User: The target is a CheW-like domain-containing protein from Deferribacter, possibly a single domain of it.

Target sequence: MKALMFKVADVLFLVDLKDLLHVSLYEEYDPKEDIKILDLSNFLEGTVNKKYILFITDDKKYVGVISDEIYDILEYNEYKSFEKDERKLNFLKGVVDYNNSLLYLIDAEKLIEVAYEKDHVN

Starting binder sequence: MDEESAERFLRGFKGASAYWSRFNMRLRLRLREVGSPEEKRRIRERLRDYLEMYIRFLLRRERAAAQ

Co-folded model of the target and the binder:
Amino acid sequence: MKALMFKVADVLFLVDLKDLLHVSLYEEYDPKEDIKILDLSNFLEGTVNKKYILFITDDKKYVGVISDEIYDILEYNEYKSFEKDERKLNFLKGVVDYNNSLLYLIDAEKLIEVAYEKDHVN
Amino acid sequence: MDEESAERFLRGFKGASAYWSRFNMRLRLRLREVGSPEEKRRIRERLRDYLEMYIRFLLRRERAAAQ
């Protein structure tokens, strides 16, 4: 599986390329409309340096995710799923061990659910 | 993804990002129109390849600008 590695508030994430709609510099994106944008640092301890925006999709909807840094596209074969009680965030599938770093694998469907549930709840 | 949602998405981009996002979106919208699983698979592979090319272009540009 090919995925893009990116960083939010000192946490490394992976998003599968199949779930990635587009990537842009944050400053090159000017939403003319009401677009769902998530700052994942709200779920973490830290702040995001708004340099990039990634658009993640489940083929029906999409959400913009603000990122400090994007790195490279890497290939992984497997990930370690969280145990039922170990799940830190409900929008993650699991973790990939890459060069002595833990990369948290995004579940695009659940991430979008979080984004739209927050708006729905008001 | 419907056409209204795609248009909202595309309107937000400038420069090279506007070009690549429009190109990729056209190809992604075609997934809705084709019925063949094999054609869908080929389109998804092309989307992945073009997205990878764009990301590498973006990273090269940003790293050069940082020097």

Where does this minibinder sit?

Model: Its three helices and adjoining loops cover a site made mostly of strands and loops. Target residues L20 to L25 form the middle, flanked by F55, Y62, I70, I73 and several acidic residues. All structures and binding outcomes here are computed, and none comes from an assay. Each variant is compared with the reference, the best design so far.

User: Might the variant with S to A at binder position 21 be expected to bind more poorly?

Model: No, it should bind better, and it becomes the reference. Both residues rest against target H22 from helix 2. Dropping the hydroxyl may suit this close contact, and alanine also favors a helix.

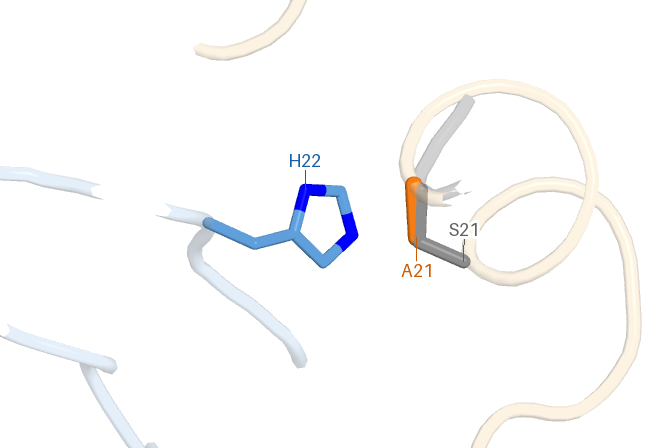
S to A at position 21 beside target H22, with the old side chain gray, the new one orange and target residues blue. The close-ups each come from a single predicted structure, whose polar contacts are dashed; some don't hold up in repeat predictions, and the text doesn't count them.

User: What's the likely effect of L to Y at position 59?

Model: Likely a large loss in binding. Leucine, in helix 3, lies against target I70. Tyrosine also reaches target Y71, but binder L51 loses target L20, suggesting that the ring disturbs how the helix sits.

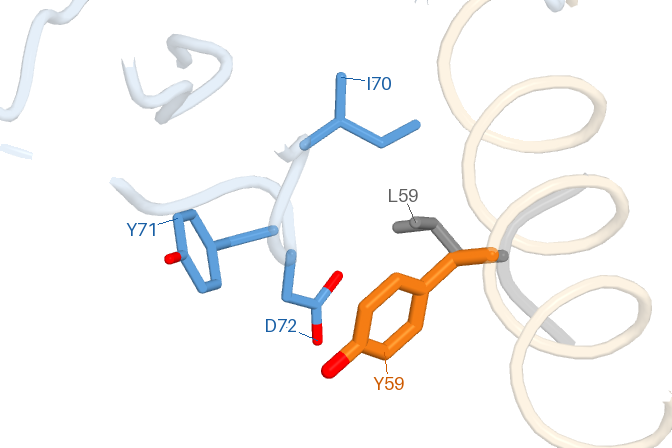
L to Y at position 59, with target I70, Y71 and D72.

User: Does K to L at position 14 reduce binding?

Model: Yes, it is predicted to reduce it sharply. The backbone of this loop lysine hydrogen-bonds to that of target E28. Leucine only grazes target V23 to L25, and the binder shifts, losing contacts at its own M1 and F9.

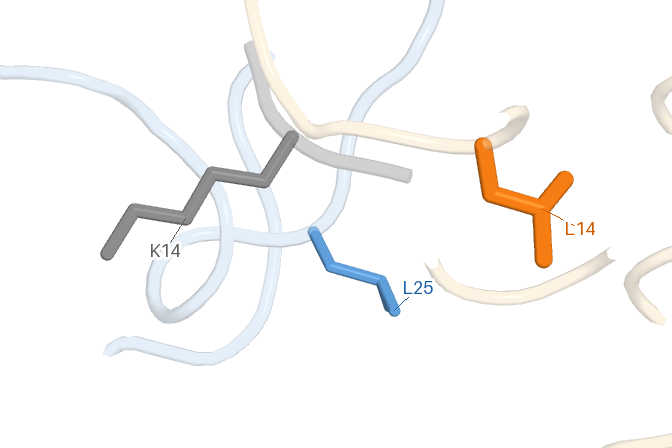
K to L at position 14 near target L25, with the old binder overlaid on the new pose.

User: Assume R to A at position 61. Is binding predicted to drop?

Model: No, it's predicted to stay level. Helix 3 gives up a salt bridge to target E28, and alanine makes no lasting contact, so that pairing seems dispensable.

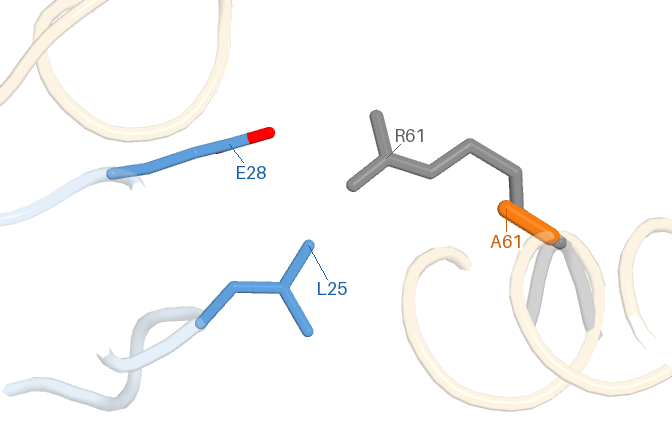
R to A at position 61, with target L25 and E28.

User: Might K to H at position 14 weaken binding?

Model: No, predicted binding is similar. Histidine keeps the backbone bond to target E28. Lysine itself appears unnecessary, and a polar replacement may preserve the loop's shape better than leucine does.

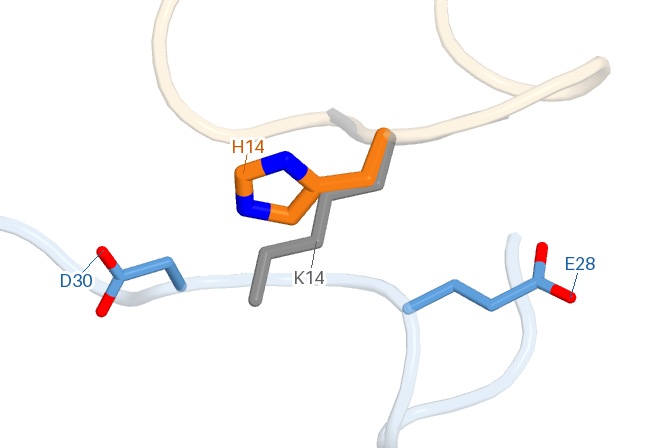
K to H at position 14, with target E28 and D30.

User: What's the likely effect of R to H at position 28?

Model: Likely a loss. From helix 2, arginine forms a salt bridge with target D59 and a hydrogen bond to the target's L20 backbone. Histidine, shorter and mostly neutral, loses both and retains only the packing against target L21.

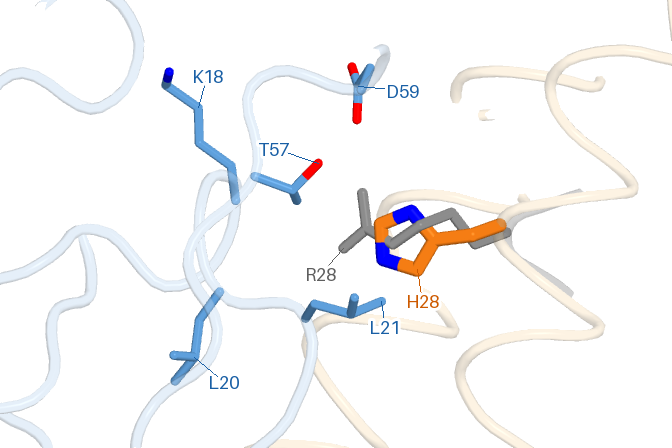
R to H at position 28, with target L20, L21 and D59.

User: Does Y to L at position 54 reduce binding?

Model: Yes, a reduction is predicted. This helix 3 tyrosine leans on target H22 and hydrogen-bonds to the target's V23 backbone. Leucine touches V23 but, lacking a ring and hydroxyl, replaces neither interaction.

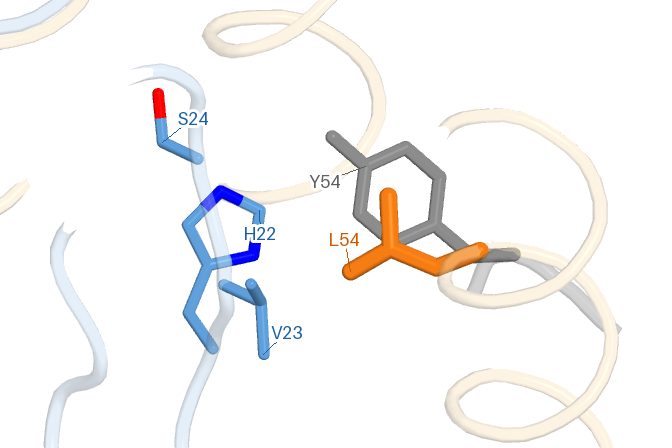
Y to L at position 54, with target H22, V23 and S24.

User: Assume R to M at position 11. Is binding predicted to drop?

Model: No, it should hold. In the reference, this helix 1 arginine only brushes target K32, which methionine packs against. Binder K14 and S17 each lose a hydrogen bond, with no evident net cost.

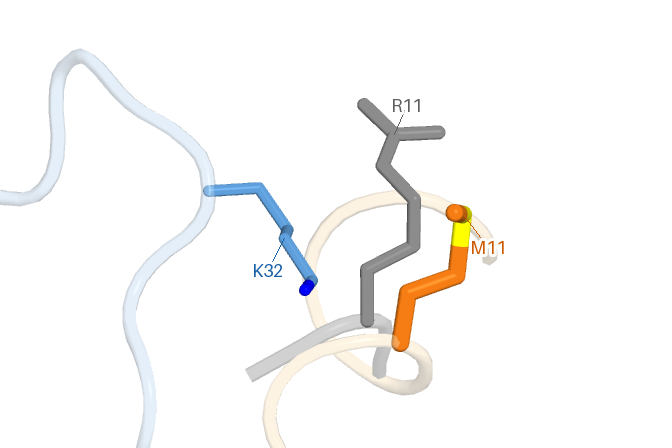
R to M at position 11, with target K32.

User: Might L to F at position 59 be expected to bind more poorly?

Model: Yes, much poorer binding is expected. Phenylalanine trades target I70 for Y71. Since tyrosine fares similarly, the trouble is probably the bulky ring rather than the hydroxyl.

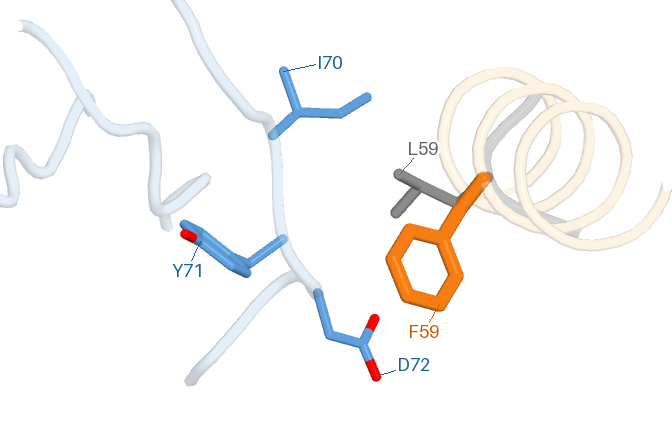
L to F at position 59, with target I70, Y71 and D72.

User: What's the likely effect of F to Q at position 9?

Model: Likely a large loss. The ring, on helix 1, nestles among target L21, H22, F55 and Y62. Glutamine hydrogen-bonds to Y62 and touches target I35 but leaves the other three, apparently a poor exchange in such a hydrophobic patch.

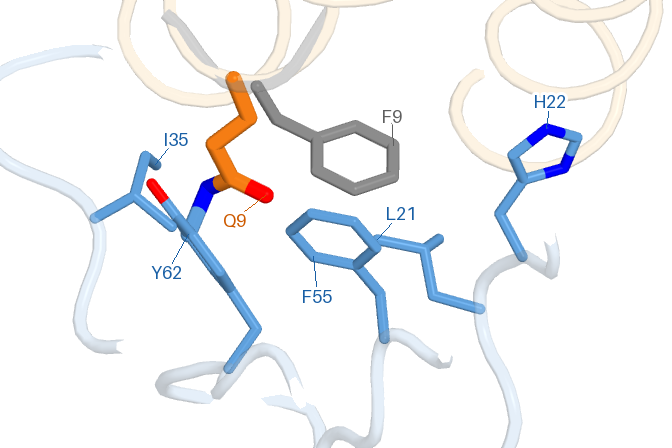
F to Q at position 9, with target L21, H22, I35, F55 and Y62.

User: Does M to W at position 1 reduce binding?

Model: Yes, steeply, according to the prediction. The terminal methionine contacts target Y62 and makes a backbone hydrogen bond with target D59. Tryptophan loses both and lies against target L21, D59 and K60, perhaps because it is too broad for methionine's place.

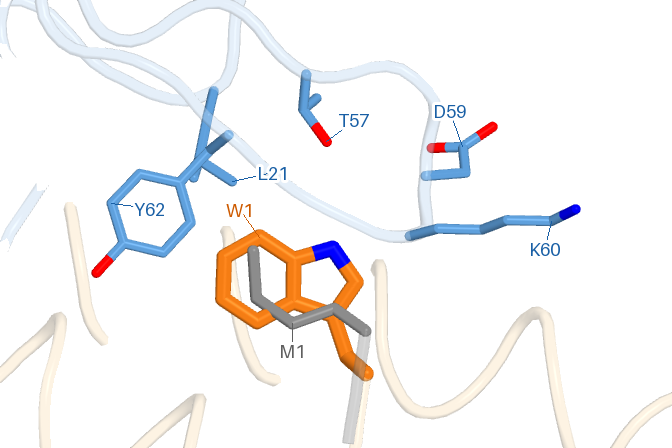
M to W at position 1, with target L21, D59, K60 and Y62.

User: Assume A to D at position 21. Is binding predicted to drop?

Model: Yes, it's predicted to drop a long way. Aspartate still meets target H22, but hydrogen bonds from binder S17 and Y54 to that strand disappear. A charge in this tight spot probably disrupts its neighbors.

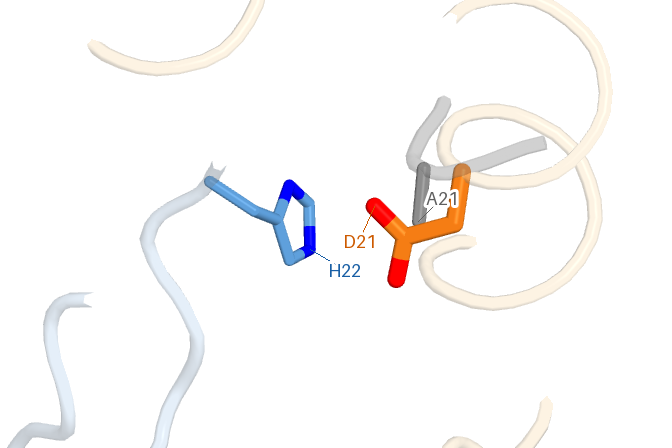
A to D at position 21, with target H22.

User: Might R to Q at position 56 weaken binding?

Model: Yes, poorer binding is expected. In the reference, this helix 3 arginine just skims target I73, and glutamine has no stable contact, which explains little. The arginine pairs with target D72 in the starting design, so its charge may matter.

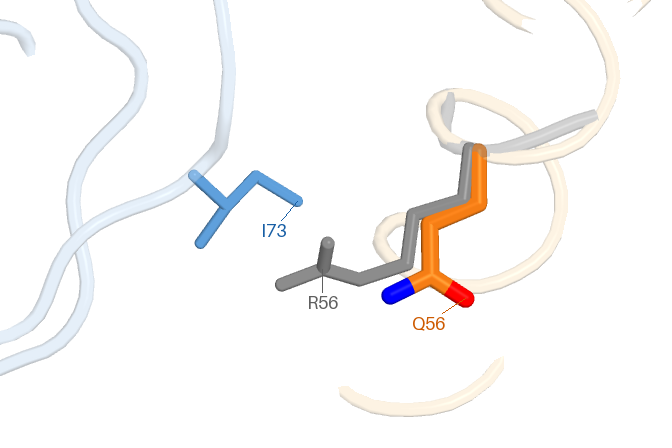
R to Q at position 56, with target I73.

User: What's the likely effect of S to H at position 17?

Model: Likely a loss. This helix 2 serine hydrogen-bonds to target H22 and S24. Histidine makes only glancing contact with target H22 and E28, and seems too big to form those bonds.

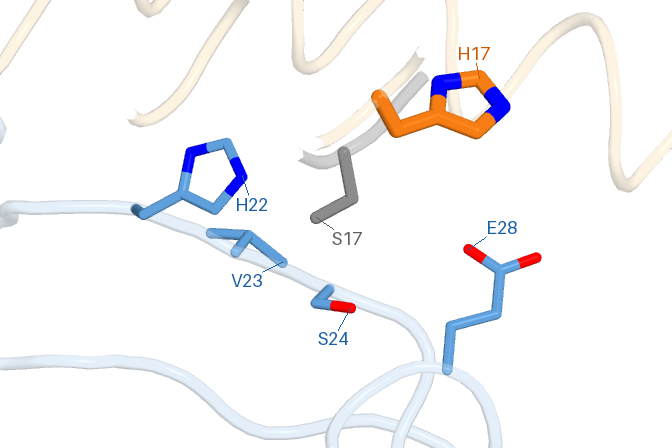
S to H at position 17, with target H22, S24 and E28.

User: Does A to L at position 21 reduce binding?

Model: Yes, a reduction is predicted. Leucine keeps contact with target H22, but binder F9 loses its own, and binder K14 and S17 each lose a hydrogen bond. The position appears to need a small side chain as well as a nonpolar one.

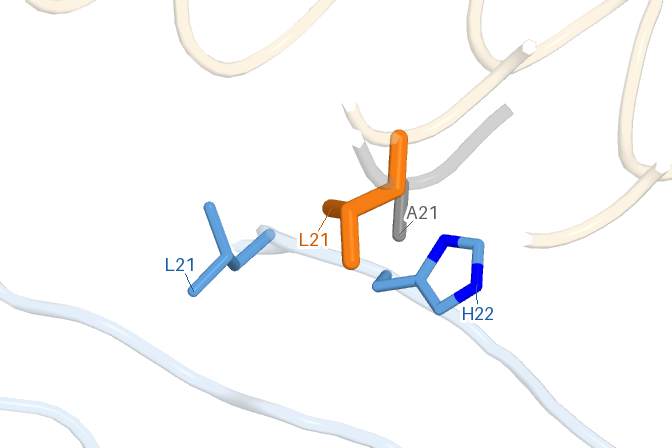
A to L at binder position 21, with target L21 and H22.

User: Assume Y to N at position 54. Is binding predicted to drop?

Model: Yes, it's predicted to drop heavily. Asparagine hydrogen-bonds to target H22 but gives up the ring packing and the bond to target V23. It fares worse than leucine, suggesting that nonpolar bulk counts here.

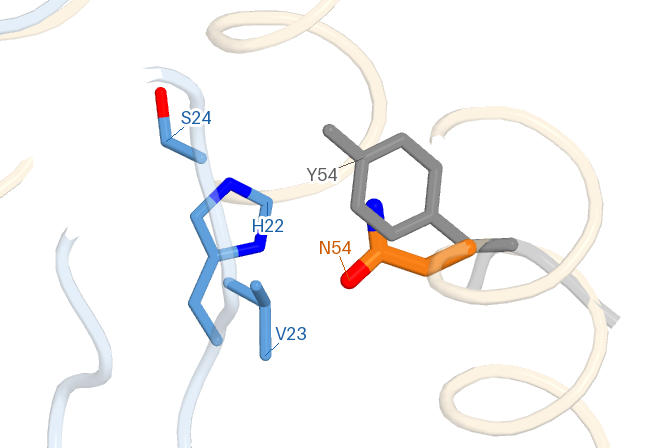
Y to N at position 54, with target H22, V23 and S24.

User: Might L to Q at position 59 be expected to bind more poorly?

Model: Yes, it should, though by less than with either ring. Glutamine stays on target I70 and adds a hydrogen bond to the target's Y71 backbone. Its size may fit, while its polarity suits I70 less well.

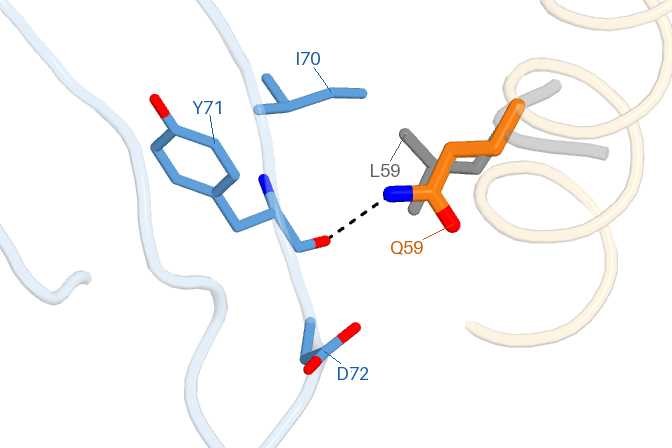
L to Q at position 59, with target I70, Y71 and D72.

User: What's the likely effect of N to L at position 24?

Model: Likely a gain, making this the new reference. The helix 2 asparagine has no persistent target contact, and leucine only lightly touches target L21 and H22. The contacts hardly explain the gain, though leucine may steady the helix.

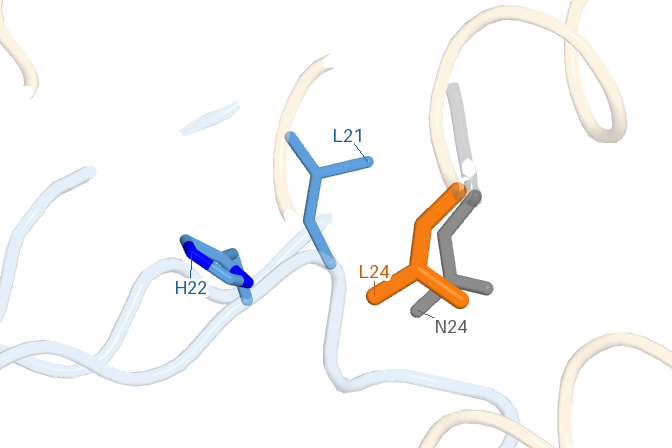
N to L at position 24, with target L21 and H22.

User: Which design is best overall?

Model: The one combining S to A at position 21 with N to L at position 24. It is predicted to bind far better than the start, with a confidently modelled interface.

Final sequence: MDEESAERFLRGFKGASAYWARFLMRLRLRLREVGSPEEKRRIRERLRDYLEMYIRFLLRRERAAAQ

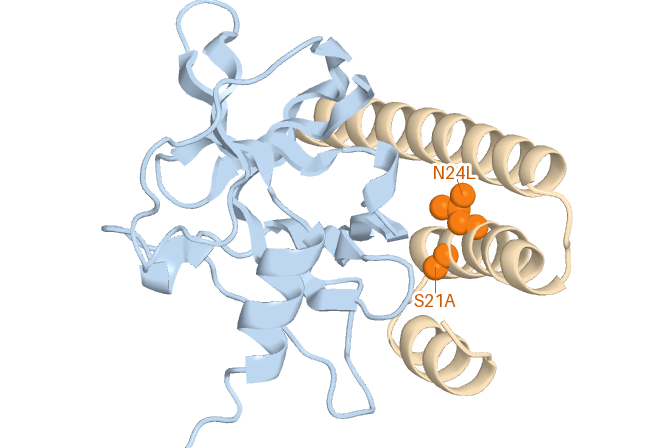
The final complex, with the target pale blue, the binder pale orange and the changed side chains as orange spheres.

User: What does this target want from a binder?

Model: The predictions favor a close fit around target L21 to S24. On the binder, that means phenylalanine at 9 for the hydrophobic patch, serine at 17 for hydrogen bonds, alanine at 21 against target H22, tyrosine at 54 to pack and bond, and leucine at 24. Further out, they favor methionine at 1, leucine at 59 against target I70, and arginines at 28 and 56 near target D59 and D72.

Binder positions 11 and 61 tolerate the replacements tried, and 14 accepts histidine but not leucine. The predictions argue against rings at 59, tryptophan at 1, extra bulk at 17 or 21, a negative charge at 21, and swapping the aromatics at 9 or 54 for smaller side chains.